# Substitutions in a minibinder against nucleoside-diphosphate kinase

The target is nucleoside-diphosphate kinase from Bacteroidota.

Target sequence: MISSSVPFEKLLNSIAEAQTSSSDIRTIYSDTKSEFLKNNALFFIKPEITREDPNIRLREVLTLILDKITENQLRIHSIRVLPAAYLKKHDLIRRHYGVISQVAAEGKKTLGDEALCRFKEVFGLEADEAKIMGGLEFMEAYPFFNAHSLDCLWQNGQNHKLAGGTYAEKWRIDLETVYVLNAFHPKQLEHFTQPGRCIVVMNISADKDWTDLRNRFAGATNPRKAMPGSLRNELYLQAQKLGLAEISQSYNGIHLSAGPVEALLELQRFESDLDRDNCLLPFESFPFGQQLLKVFGQIPLEILHNQKLSYQGKQISLFDLTEEMNTSDALLLLQDLLK

Starting binder: MLKPEDVKKVAEEIAKGDFPSEEGIEAIREFFEENGYGEEQLLPISSEEVQEEIREKAREFLEEYGLDDSPAAVESLFSIMMALAVIQLNRLER

All structures and outcomes described here are computed predictions, plausible but not verified by measurement.

## Round 1: A83Y

A83Y is predicted to be severely damaging, so the starting design remains the baseline. In binder helix 5, A83 fits against target F145, S149 and L153. With tyrosine, the binder cannot be placed reliably, suggesting that a site suited to a methyl group lacks room for a ring.

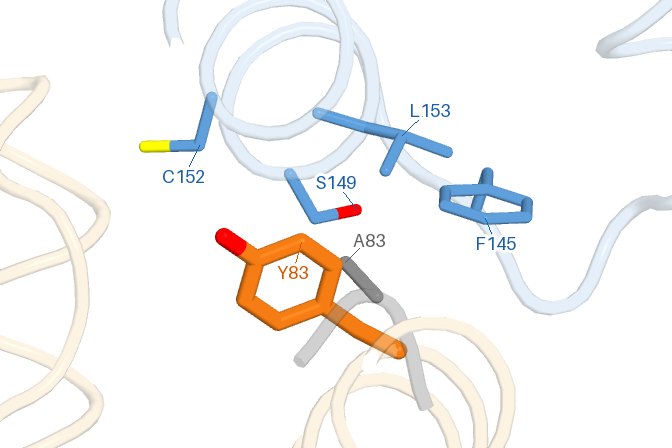
A83Y beside target F145, S149, C152 and L153, with the old side chain gray, the new one orange and target residues blue. Throughout, dashed lines are the polar contacts of just the one model drawn; a bond that most other predictions lack is treated as absent in the text.

## Round 2: P44V and N90L

Together, P44V and N90L score below the baseline and are dropped. Binder loop position 44 grazes target D174 either way. In helix 5, L90 still meets target W171 but loses asparagine's packing and hydrogen bond with target R172, which binder L89 also leaves. Leucine's nonpolar side chain cannot bond to the R172 backbone, a plausible cause, although neither substitution is tested alone.

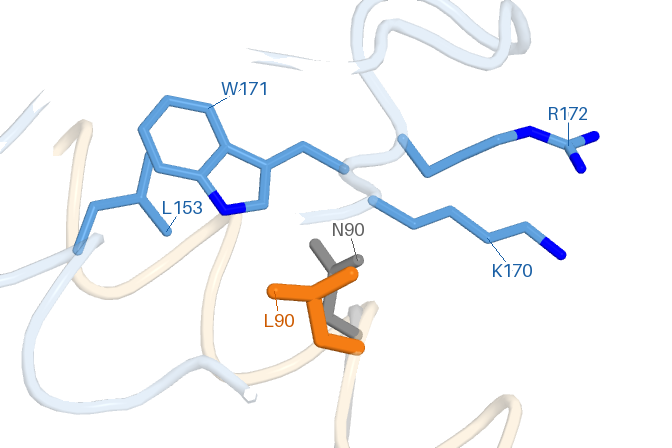
N90L with target L153, K170, W171 and R172.

## Round 3: V86F and N90E

Pairing V86F with N90E sharply decreases predicted affinity, and both are discarded. These helix 5 positions originally contact target L153 and I173 (V86) and W171 and R172 (N90), but the variant has no dependable binding geometry. Crowding by the rigid ring, the added charge, or both could be responsible.

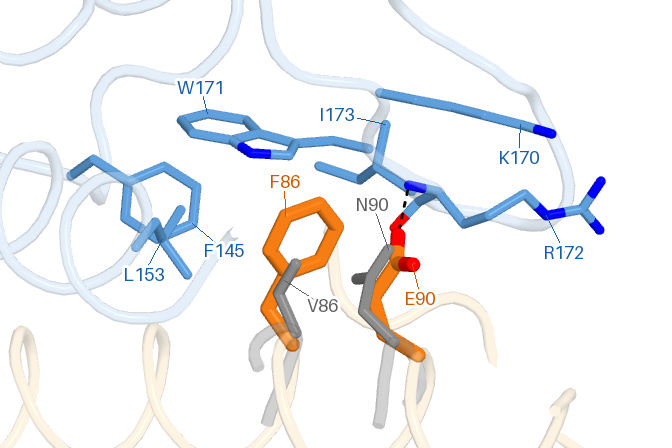
V86F and N90E among target F145, L153 and K170 through I173.

## Round 4: D69S

D69S is predicted to be tolerated, without a gain, and is not kept. Neither side chain at this binder loop position consistently reaches the target, which may explain why removing the charge matters little.

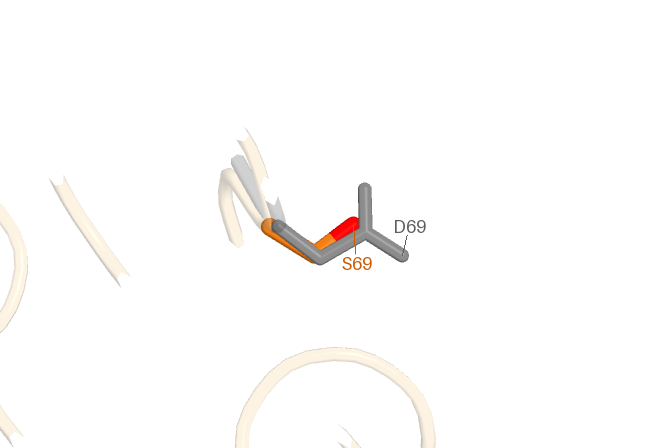
D69S, with no target residue near enough to draw.

## Round 5: P44N

Predicted binding is stronger with P44N, which enters the baseline. Like proline, asparagine only brushes target D174. Nearby, binder L43 gains contact with target L175, while binder I45 loses target F144. Replacing proline may let the loop settle differently, but the direct contact does not explain the gain.

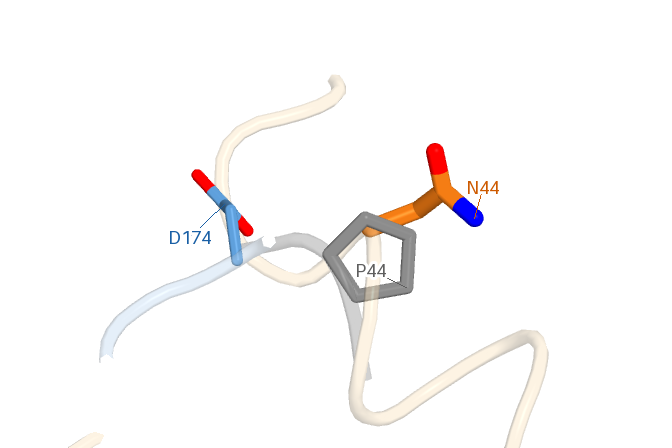
P44N beside target D174.

## Round 6: V50F and L77V

The calculation favors V50F with L77V, and both are carried forward. Neither position, in binder helices 4 and 5 respectively, makes lasting target contact before or after, but binder I45 returns to target F144. An indirect effect through the binder's own packing is possible, and the credit cannot be divided.

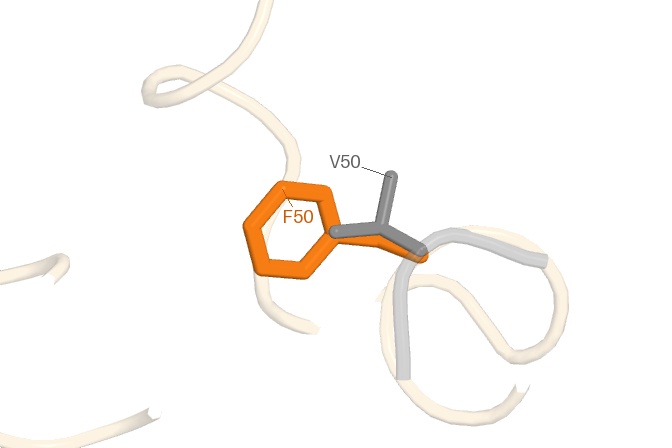
V50F, with no target residue within drawing range.

## Round 7: V86M and N90Q

V86M with N90Q leaves predicted affinity about level, and neither is adopted. Methionine keeps valine's contacts and adds target F145 and W171, while glutamine preserves the hydrogen bond to the target R172 backbone. Binder S46 replaces I45 against target F144, and binder I87 loses target C152. A flexible hydrophobic chain and a neutral amide appear to fit better than the round 3 pair.

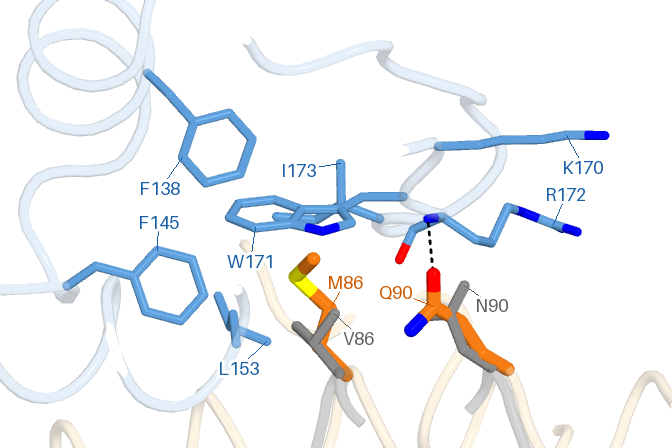
V86M and N90Q among target F138, F145, L153 and K170 through I173.

## Round 8: L43E

L43E scores about the same as the baseline and is not retained. In binder helix 3, glutamate maintains leucine's contact with target L175 and adds a salt bridge to target R172. The cost of stripping water from the charges may offset their attraction.

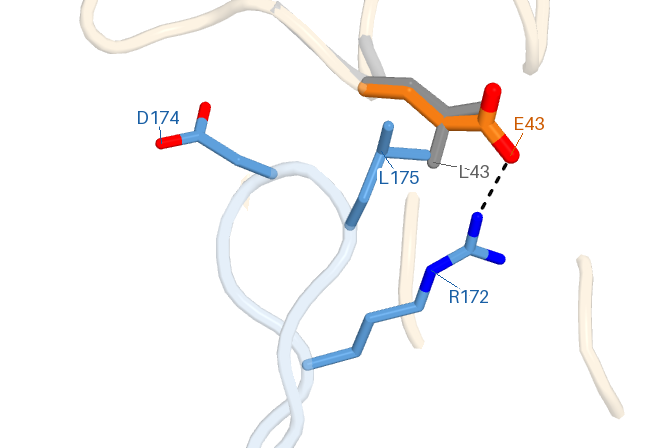
L43E with target R172, D174 and L175.

## Round 9: L43K

L43K is also neutral in the calculation, so leucine stays. Lysine rests against target L175 while bringing a positive charge near target R172, and binder I87 loses target C152. Since opposite charges fare alike, charge at position 43 seems to matter little.

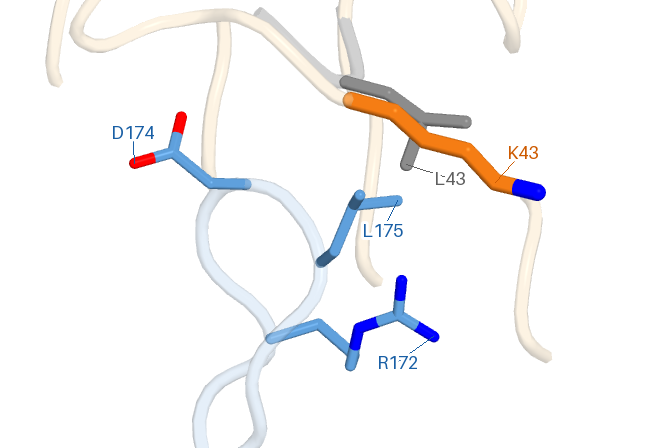
L43K with target R172, D174 and L175.

## Round 10: Q51S and I87K

Predicted binding is far weaker with Q51S and I87K, and the pair is rejected. In the baseline, Q51 in binder helix 4 lies against target F144, and I87 in helix 5 covers target C152, L153 and N156. The variant yields no trustworthy complex. Placing lysine on that largely nonpolar patch is probably costly, though shortening Q51 may contribute.

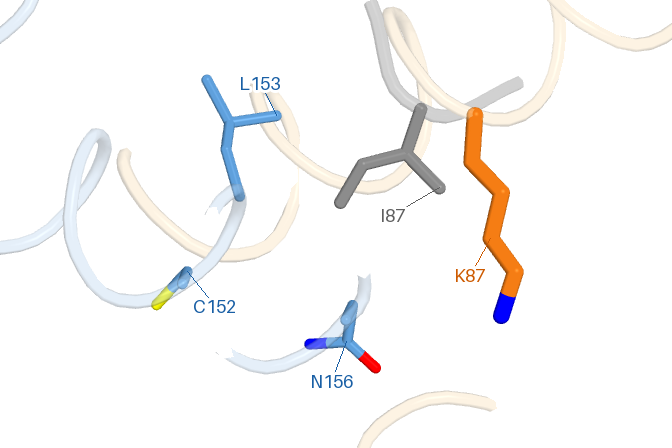
I87K beside target C152, L153 and N156.

## Round 11: G36P

G36P is predicted to be advantageous and joins the baseline. This binder loop position has no persistent target contact with either residue. Elsewhere, binder S46 and L89 gain packing against target F144 and I173 respectively, while binder I87 loses target C152. Proline may stiffen the loop and adjust how the binder sits.

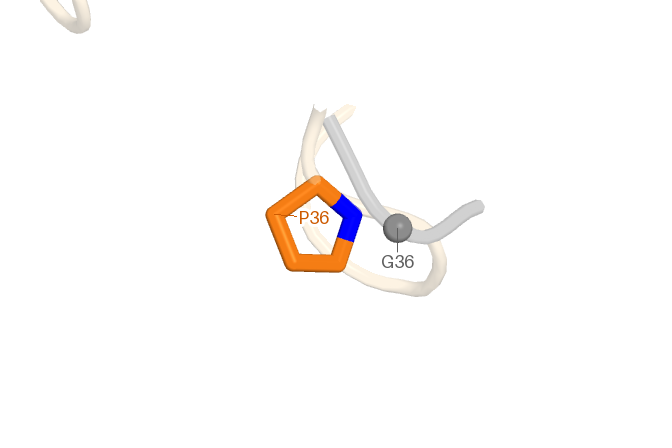
G36P, with the old binder overlaid on the new pose and no target residue close enough to show.

## Round 12: F19I

Predicted affinity barely changes with F19I, and the baseline stands. In a binder loop, phenylalanine touches target H148, whereas isoleucine meets target H191 and Y251. The even exchange suggests that this position does not depend on an aromatic ring.

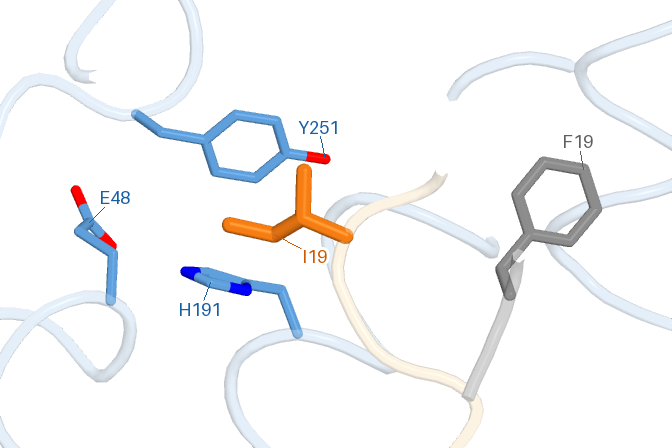
F19I with target E48, H191 and Y251, the old binder overlaid on the new pose.

## Round 13: S79V

S79V is tolerated in the calculation but offers no advantage and is set aside. In binder helix 5, serine hydrogen-bonds to target S149 and the backbone of F144 and N146. Valine instead packs against N146 and S149, and binder F19 also reaches S149. The new packing may compensate for the lost bonds.

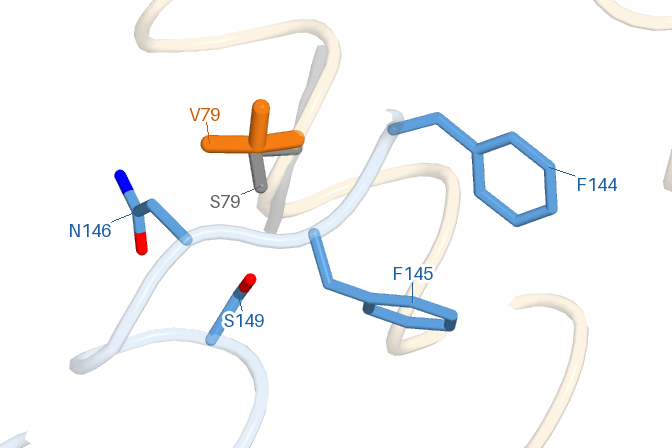
S79V with target F144, F145, N146 and S149.

## Round 14: F78Y

F78Y scores level with the baseline and is not carried forward. Either ring at this helix 5 position lies against target F144, although binder S46 loses its contact there in the variant. The hydroxyl gains no evident partner on the target.

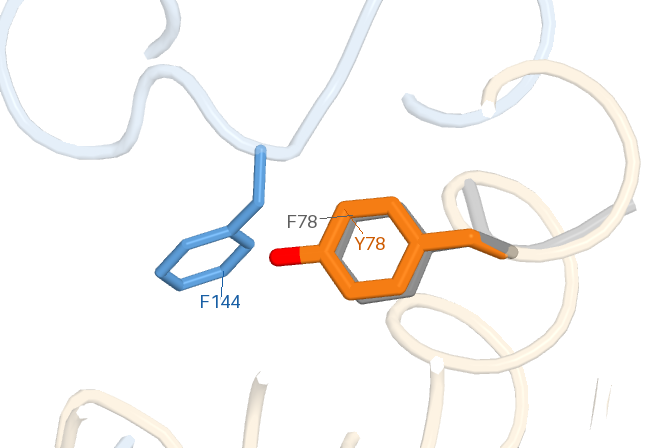
F78Y beside target F144.

## Round 15: L89E

With L89E, predicted binding is essentially unchanged, and leucine remains. Glutamate in binder helix 5 keeps the contacts with target R172 and I173 and adds packing and hydrogen bonds at D174 and L175, bonding to their backbone. Binder I45 meanwhile loses target F144. That loss, or the cost of partly burying a carboxylate, may cancel the benefit.

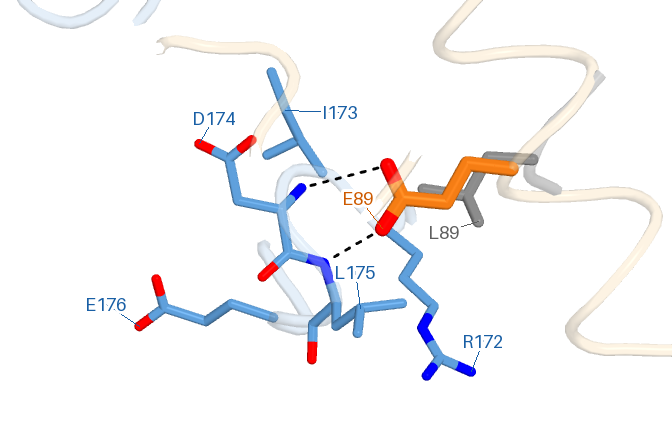
L89E alongside target R172 through E176.

## Final design and target preferences

The best design is the round 11 baseline, carrying G36P, P44N, V50F and L77V. Its predicted binding is far stronger than that of the starting design, and its interface is modelled with confidence.

Final binder: MLKPEDVKKVAEEIAKGDFPSEEGIEAIREFFEENPYGEEQLLNISSEEFQEEIREKAREFLEEYGLDDSPAAVESVFSIMMALAVIQLNRLER

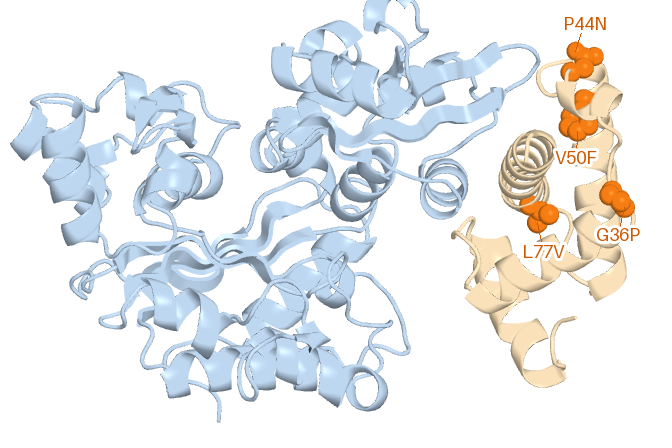
The final complex, with the target pale blue, the binder pale orange and side chains that differ from the start as orange spheres.

The predictions favor a binder whose helix 5 presents closely fitting nonpolar side chains to target F145, L153 and I173: a small residue at 83, valine at 86 (or methionine, with Q90), and isoleucine at 87. Binder I45, S46, Q51, M82 and an aromatic residue at 78 surround target F144.

Polar contacts border this core. An amide at binder position 90 bonds to the target R172 backbone, binder E93 forms a salt bridge with R172, and binder I45 and S46 hydrogen-bond to target D174, although positions 45, 46 and 93 are untested. Binder positions 19, 43, 79 and 89 accept different chemistry without predicted gain.

The calculation disfavors tyrosine at 83 and the pairs V86F with N90E, Q51S with I87K and, less severely, P44V with N90L. It favors leaving the central contacts intact and adjusting loop and helix positions that have little or no direct contact with the target.